The binder covers a patch of mostly β-strand surface on a DUF2283 domain-containing protein from Gimesia, reaching from a histidine-bearing stretch near the N-terminus to the acidic tail. Every structure and outcome here is a model's prediction, untested by experiment.

The target sequence is: MTNKKFHLQQHPGAAYLKLPDYPEKLAPGEIAIAKSVDIHSLIEDYDGPRLCLDFDQAGRPIGIEIVYSGDEYD

The starting antibody Fv is: VH: QVQLKESGPGLVAPSQSLSITCTVSGFSDPYDSVNWIRQPPGKGLEWLGMIFYYGGTFYNSALKSRLSITKDNSKSQVFLKMNSLQTDDTARYYCARSNIRIPTDTGFKYWGQGTLVTVSA VL: DIQMTQTTSSLSASLGDRVTISCRASHDIENNLNWYQQKPDGTLKLLIYYASNLQSGVPSRFSGSGSGTDYSLTISNLEQEDVATYFCQQLTGKSVTFGGGTKLEIK

The predicted pose of the binder on its target:
């Protein structure tokens, strides 16, 4: 029996880490994210990619968005 | 519900710069990204670049030296500038929204209608 | 860079047919592949996201399949409104690239 897993989805300039509570299936048009918090701003002198934590309606963390500060690949 | 509309110059002379505005209206997630795509007449789609909600930009490496994408959040507008135009830059230019945080929106779910830009002497 | 190839540039079929449009990536894109429909007037619409998920409002006669480097769009019960050009798109990691497109016509 397969448990819910972490899933990393990559994209130009960003990645999204789905946490185990991210719904496996969403109805057409359904949005799982109810609230988002920029957690990188909680750390003084942070010099890394932007980190945004997403929460569902129940307040469970369901994903982390990781965004680079722009064209750093060039 | 989300709508995008491109506004551009129509006709531009070679060696000049192109400026196109994408106006975003309707409800949108504050974490949306805006992409620019072009299509020369009778040809395929070419991604030009994107701007993330915080202002960071990423460009097609082949065109990066000529491109600049900026935005004005207070007006819900995104701007594409392309320098040193040549006739093969003639294309329909589109803006499109994406959001990697939403599985249905990691692709380009919402597109503008596109605006034709002709580069001709 | 990841190259996206649609080897069939145009395709003719009859109403009611089942057609399959292929797309090949130069590298494993781990299902990070979307399909778009472009109507003759230039209007673009997302059909399929993440290789096989049907976008809201898209008829169920459209389906996506594949994995790794090989992906397909299938249209069952072809209708006149399906006259369009179909593009695959990858967005894995470094850039966004589209296939060259497959133009579908009704004969």
């Amino acid at each position: 029996m397969t448990n819910k897993k972490f899933h990393l989805q990559q994209h130009p300039g960003a990645a999204y880490l789905k946490l185990p509570d991210y719904p496996e299936k969403l109805a057409p048009g359904e949005i799982a994210i109810a609230k988002s918090v920029d957690i990188h701003s909680l750390i003084e002198d942070y010099d890394g990619p932007r980190l945004c934590l997403d929460f569902d309606q129940a307040g469970r963390p369901i994903g982390i968005e990781i965004v680079y500060s722009g064209d750093e690949y060039d | 519900q989300v709508q995008l509309k491109e506004s551009g110059p129509g006709l531009v002379a070679p060696s000049q710069s192109l400026s196109i505005t994408c106006t975003v209206s309707g409800f949108s997630d504050p974490y949306d990204s805006v992409n620019w795509i072009r299509q020369p007449p009778g040809k395929g789609l070419e991604w030009l670049g994107m701007i993330f909600y915080y202002g960071g930009t990423f460009y097609n490496s082949a065109l990066k030296s000529r491109l600049s994408i900026t935005k004005d959040n207070s007006k819900s507008q995104v701007f594409l500038k392309m320098n040193s135009l040549q006739t093969d830059d003639t294309a329909r230019y589109y803006c499109a929204r994406s959001n990697i945080r939403i599985p249905t929106d990691t692709g380009f779910k919402y597109w503008g209608q596109g605006t034709l830009v002709t580069v001709s002497a | 860079d990841i190259q996206m190839t649609q080897t069939t540039s145009s395709l003719s079929a009859s109403l009611g047919d089942r057609v399959t449009i292929s797309c090949r990536a130069s590298h494993d894109i781990e299902n990070n592949l979307n399909w778009y429909q472009q109507k003759p007037d230039g209007t673009l619409k997302l059909l399929i996201y993440y290789a096989s998920n049907l976008q809201s409002g898209v008829p169920s006669r459209f389906s996506g399949s594949g994995s790794g480097t090989d992906y397909s769009l299938t249209i069952s019960n072809l209708e006149q409104e399906d006259v369009a050009t179909y593009f695959c798109q990858q967005l894995t990691g470094k850039s966004v690239t589209f296939g060259g497109g497959t133009k579908l016509e009704i004969k």

Numbering is sequential along each chain, not by an antibody scheme. Binder residues are marked VH or VL, and unmarked residues are the target's. The starting design is the current lead until a mutant displaces it.

The first mutant pairs VH F52I with VH R101K. The phenylalanine rests on A14 and V67, while the arginine lies against Y16, I33 and E65, hydrogen-bonds to S36 and forms a salt bridge with D54. Swapping in both is predicted to leave a weaker binder, with no reliable placement on the target. Lysine keeps the charge but lacks arginine's flat, multi-donor head, which may matter here.

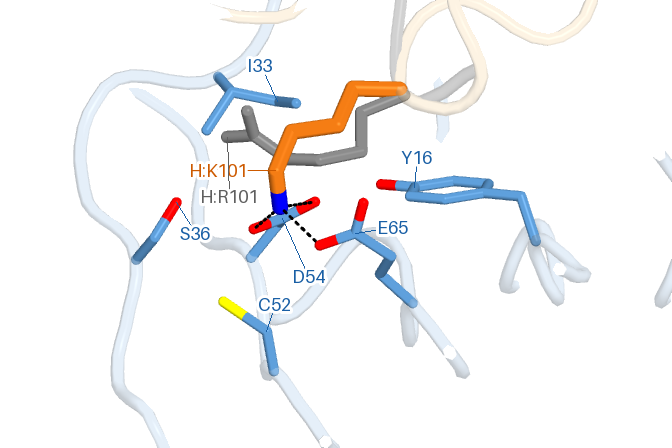
VH R101K near Y16, I33, S36, D54 and E65, with the old side chain gray, the new one orange and target residues blue. The close-ups each come from a single predicted structure, whose polar contacts are dashed; some don't hold up in repeat predictions, and the text doesn't count them.

VH Y59N, VL Y50W and VL L91T come next. VH Y59 has no steady contact, VL Y50 hydrogen-bonds to H7, and VL L91 leans on H11. Per the model, binding moves downward, and the docking becomes uncertain. Losing the tyrosine hydroxyl or the leucine's bulk could be responsible.

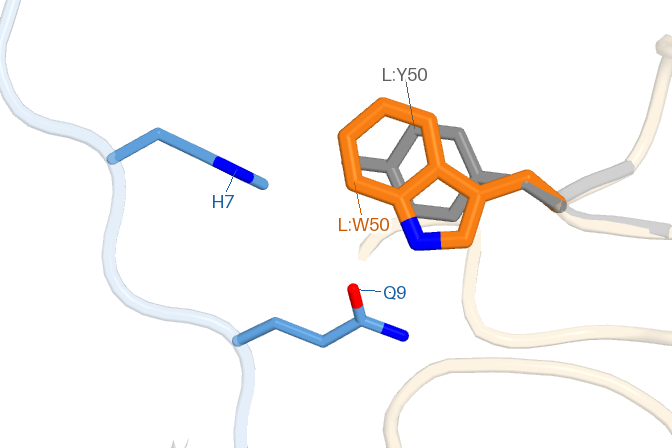
VL Y50W, overlaid on the lead's pose, near H7 and Q9.

VH F52E replaces the ring on A14 and V67, joined by VL N32T, where asparagine grazes Q9 and Q10, and VL L91Y, beside H11. This set severely impairs predicted binding and yields no trustworthy pose. A carboxylate against nonpolar residues is a plausible cost.

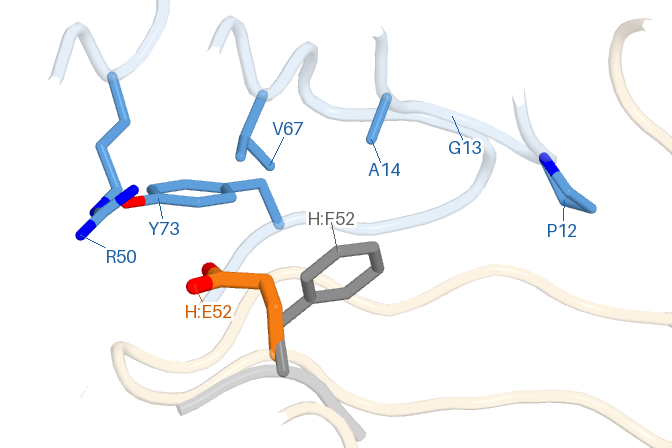
VH F52E near G13, A14 and V67.

VH I100T, VH P103Q and VL K94R alter an isoleucine nestled among H11, A14, A15, Y16 and E65, a proline against Y22, and a lysine brushing P12. The mutations compromise predicted affinity, and the complex is unresolved. Both VH changes put polar groups where hydrocarbon had packed, which may explain it.

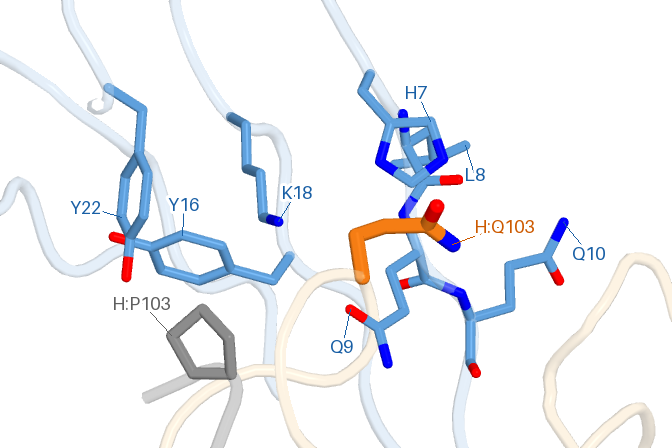
VH P103Q, overlaid on the lead's pose, near Y16, K18 and Y22.

VH F52L and VH R101Y revisit the ring on V67 and the arginine paired with D54. Carrying both, the binder is greatly impaired in modelled binding and cannot be placed with confidence. Tyrosine cannot form the salt bridge, a likely liability.

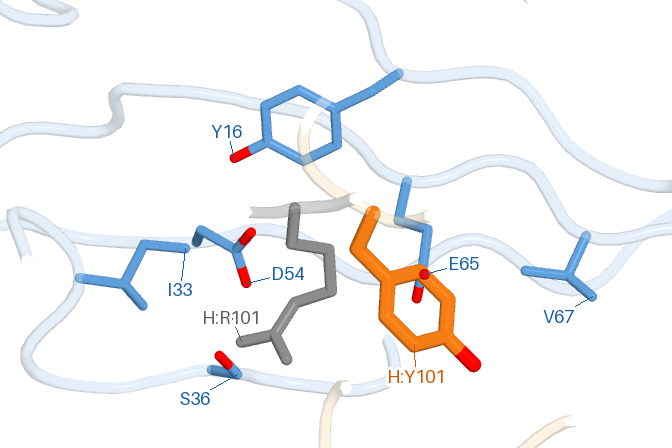
VH R101Y, overlaid on the lead's pose, near Y16, D54 and E65.

VH R101Y returns with VH I100L, at the isoleucine between H11 and E65, and VH Y31H, where tyrosine skims S36. Swapping these in should weaken binding, the model predicts, again without a dependable pose. The neighboring CDR-H3 residues may need their particular shape and charge.

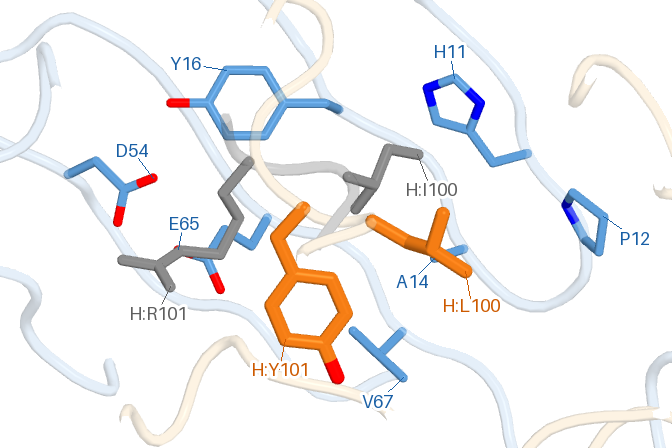
VH R101Y and VH I100L near H11, Y16, D54 and E65.

VH Y31E, VH F52Y and VH P103L change the residues by S36, V67 and Y22, respectively. Computed binding moves sharply downward. With no credible pose, contacts cannot say why.

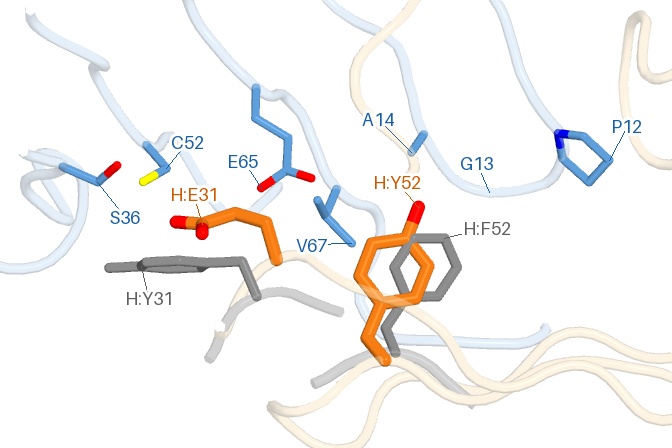
VH F52Y and VH Y31E, overlaid on the lead's pose, near A14, S36, E65 and V67.

VH G56F and VL S95N replace a glycine with no steady partner and a serine at the edge of P12. The pair hardly moves predicted binding. The new ring reaches R50, V67, Y68 and S69, and the asparagine stays marginal, so extra contact does not guarantee a gain. Neither is kept.

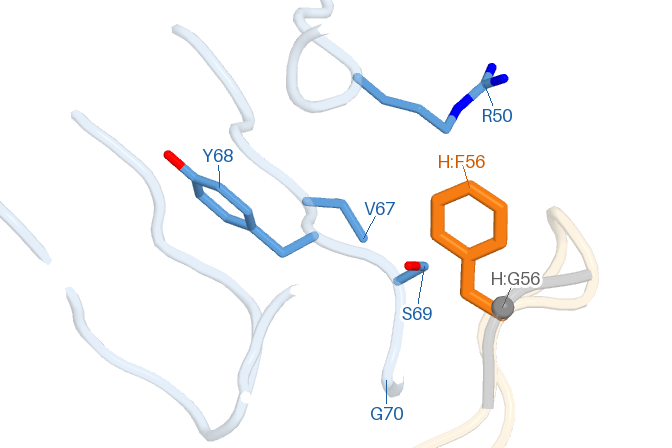
VH G56F near R50, V67, Y68 and S69.

VH T57K, VH S98H and VL L91F involve a threonine just reaching G70, a serine without steady contacts, and the leucine on H11. These mutations boost predicted affinity, and all three enter the new lead. The lysine forms salt bridges with E72 and D74, and its backbone pairs with those of D71 and E72. The histidine hydrogen-bonds to H11 and covers P12, while the phenylalanine spans Q10, H11 and P12. The pose shifts, costing VH Y53 its bond to E65. Matching the tail's charge and enclosing H11 and P12 probably both help, though their shares are unknown.

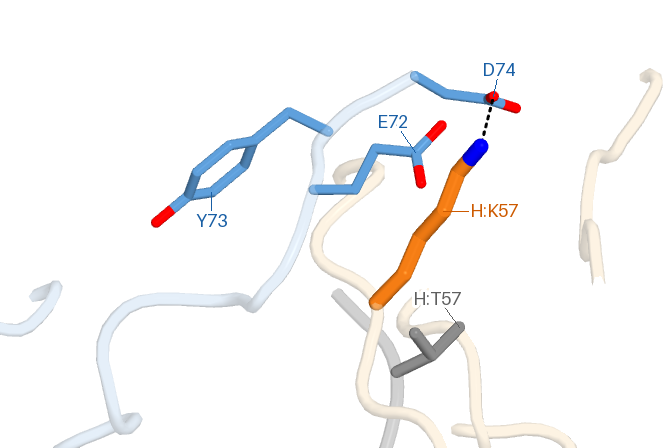
VH T57K near E72, Y73 and D74.

In this new pose, VH Y54 lies on R50, V67 and Y73, VH I100 meets H11, A14 and E65, and VH T104 grazes K18. Carrying VH Y54W, VH I100L and VH T104I, the binder is predicted to be badly impaired, with no settled pose. A larger ring or a differently branched side chain may fit poorly.

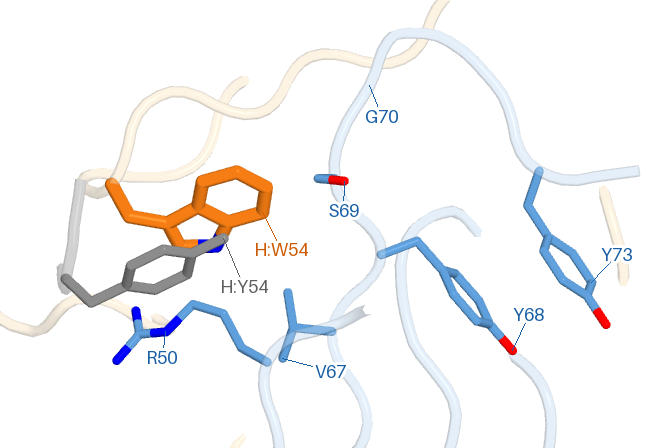
VH Y54W near R50, V67 and Y73.

VH Y31P, VH F52L and VH P103L follow. The tyrosine now hydrogen-bonds to D38 and R50 and touches C52, E65 and V67, the phenylalanine covers G13 and V67, and the proline sits on Y16, K18 and Y22. Swapping in all three leaves an about equally good binder in the model, and the lead stands. VH P31 loses contact and VH L52 keeps only G13, but VH L103 adds Q9 and VH Y53 regains E65, perhaps compensating. Both leucines appeared in earlier losing mutants, so context seems to matter.

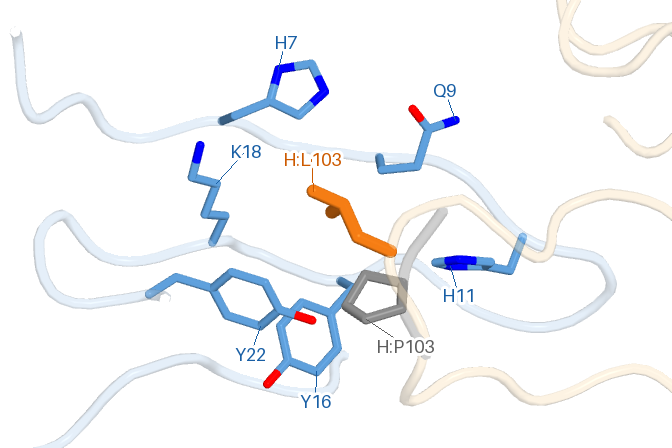
VH P103L near Q9, Y16, K18 and Y22.

VH K57R, VH F108Y and VL F91M alter the lysine bridging E72 and D74, a ring on P12, and the ring across Q10 to P12. Per the model, binding falls steeply. Arginine keeps only the D74 bridge, tyrosine leaves P12, and methionine makes only glancing contact. Even conservative changes appear to loosen the grip on both regions.

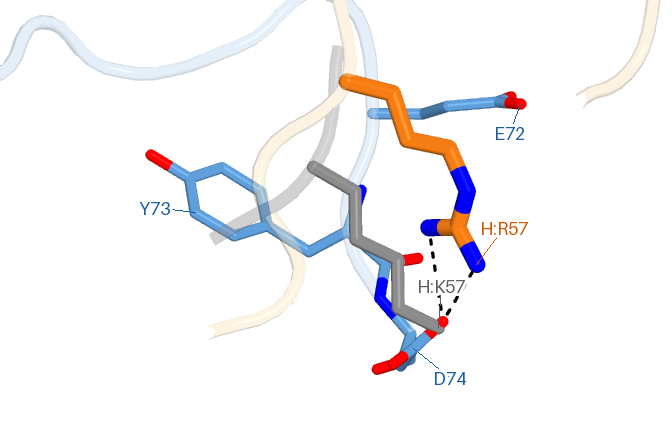
VH K57R near E72, Y73 and D74.

VH Y31L, VH Y59D and VL Y50I remove tyrosines that contact D38 and R50, D71 and E72, and Q9, respectively. The combination greatly impairs predicted binding and leaves the pose undetermined. Aspartate beside the acidic tail may be repelled.

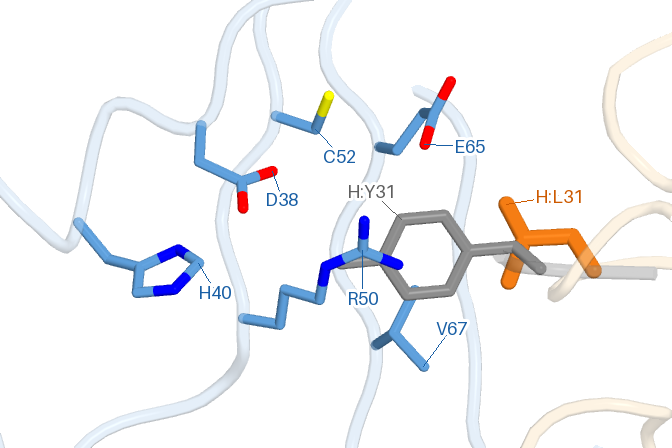
VH Y31L near D38, R50, C52 and E65.

VH T104E changes the threonine skimming K18, and VL K94R changes a lysine that now lies on Y68 and bonds to the S69 backbone. The two mutations raise predicted affinity and join the lead. Glutamate forms a salt bridge with K18, while arginine retains the lysine's contacts and adds a bridge to D71. Complementary charge is the likely reason, though neither is tested alone.

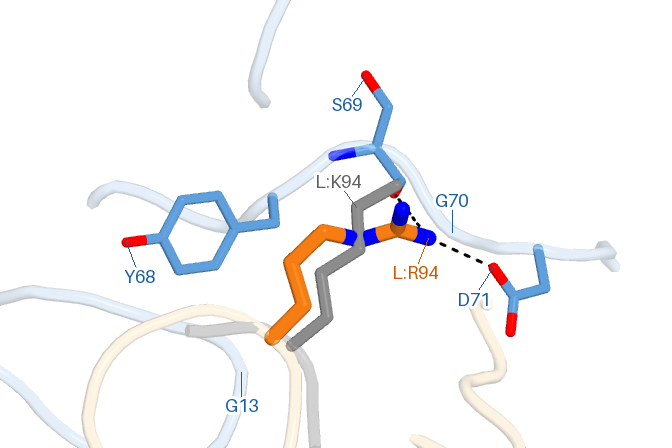
VL K94R near Y68, S69 and D71.

VH Y54D, VL N32Y and VL V96I replace residues resting on R50 and Y73, on Q10, and on P12. Carrying them, the binder is impaired in computed binding. The VL contacts persist, and the aspartate bridges to R50 but gives up Y73. VH Y31 loses its bonds to D38 and R50, suggesting that the new salt bridge disturbs an existing network.

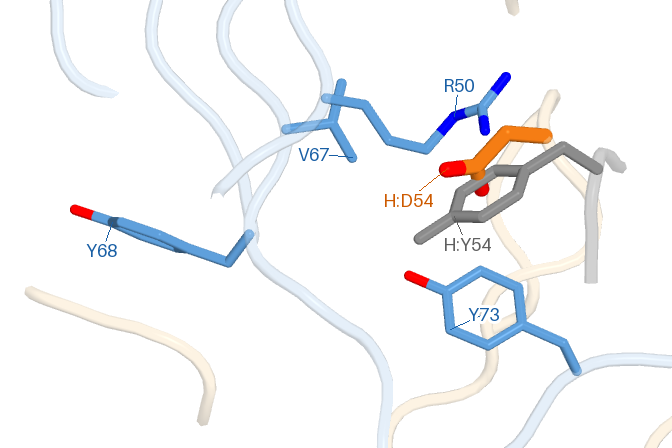
VH Y54D near R50 and Y73.

VH Y59R, VH H98S and VL G93V affect the tyrosine bonded to D71 and E72, the histidine over H11 and P12, and a glycine loosely near Q10, H11, G13 and Y68. Swapping these in is expected to leave a far weaker binder. Arginine bridges to D71 but loses E72, and serine bonds to H11 without the ring's packing. Valine engages Q10, G13 and Y68, yet the pose shifts and VH Y31 loses D38, R50 and C52 contacts. The valine's bulk may force that move.

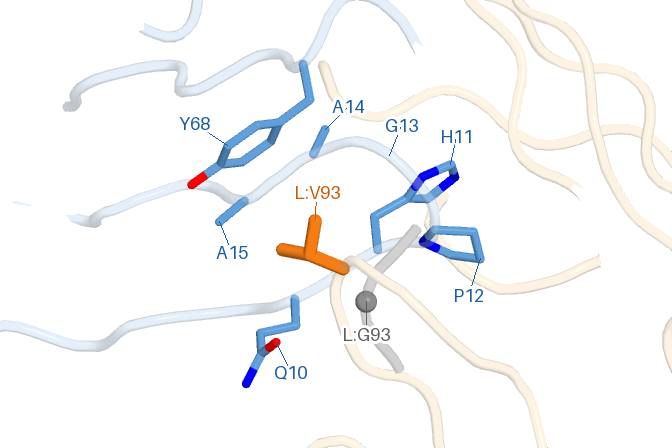
VL G93V near Q10, G13 and Y68.

VH Y31W, VH E104D and VH T106I change the tyrosine bonded to D38 and R50, the glutamate paired with K18, and a threonine on Q9. Modelled binding moves downward. Tryptophan packs similarly but trades both hydrogen bonds for one to E65, and isoleucine only brushes the target. Aspartate loses K18, probably because it is too short.

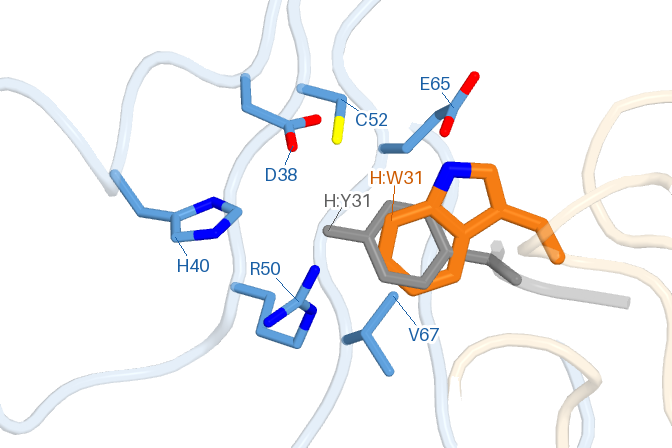
VH Y31W near D38, R50, C52 and E65.

VH H98F and VL F91S replace the rings around H11 and P12, while VL R94K replaces the arginine on Y68, S69 and D71. Together they impair predicted binding, and the lead is unchanged. Phenylalanine cannot hydrogen-bond to H11, serine gives up Q10 and P12, and lysine keeps D71 but leaves Y68. Thinner packing and the lost bond plausibly add up.

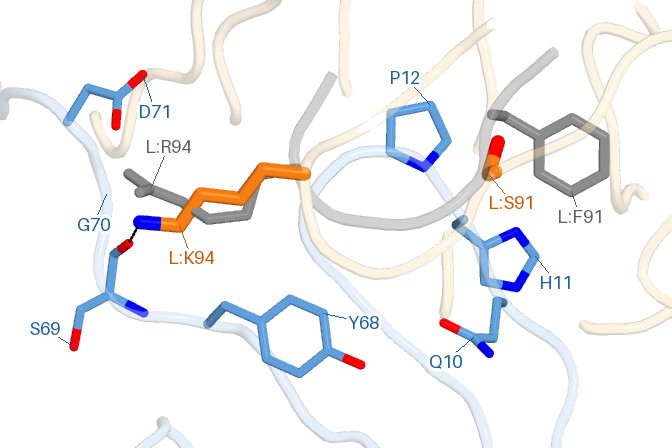
VL F91S and VL R94K near Q10, H11, P12, Y68 and D71.

The best design carries VH T57K, VH S98H, VH T104E, VL L91F and VL K94R. It is predicted to bind far better than the start, with moderate confidence in its interface.

Its sequence is: VH: QVQLKESGPGLVAPSQSLSITCTVSGFSDPYDSVNWIRQPPGKGLEWLGMIFYYGGKFYNSALKSRLSITKDNSKSQVFLKMNSLQTDDTARYYCARHNIRIPEDTGFKYWGQGTLVTVSA VL: DIQMTQTTSSLSASLGDRVTISCRASHDIENNLNWYQQKPDGTLKLLIYYASNLQSGVPSRFSGSGSGTDYSLTISNLEQEDVATYFCQQFTGRSVTFGGGTKLEIK

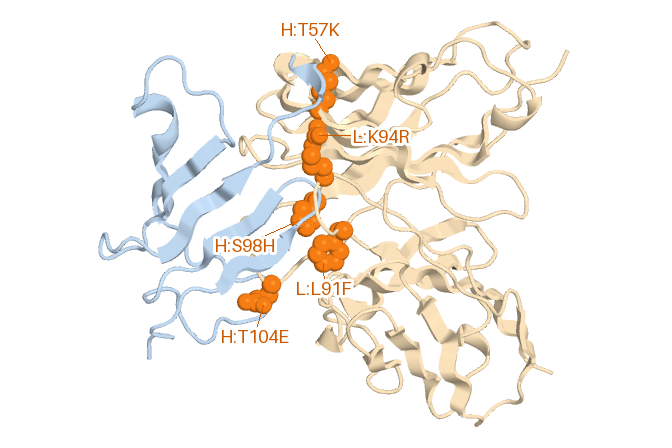
The final complex, with the target pale blue, the binder pale orange and side chains that differ from the start as orange spheres.

The predictions favor a binder that surrounds H11 and P12 with rings: histidine at VH 98, and phenylalanine at VH 108 and VL 91. They favor positive charge toward D71, E72 and D74, from lysine at VH 57 and VH 64 and arginine at VL 94, and a glutamate at VH 104 long enough to reach K18. VH I100 and VH R101 are best retained around E65, as are the tyrosines at VH 31, 54 and 59, although VH 31 can be traded away in one combination. Because mutations come in groups, these preferences are inferences. The model argues against acids near the tail or the nonpolar patch at V67, smaller side chains at H11 and P12, and new contacts that displace established ones.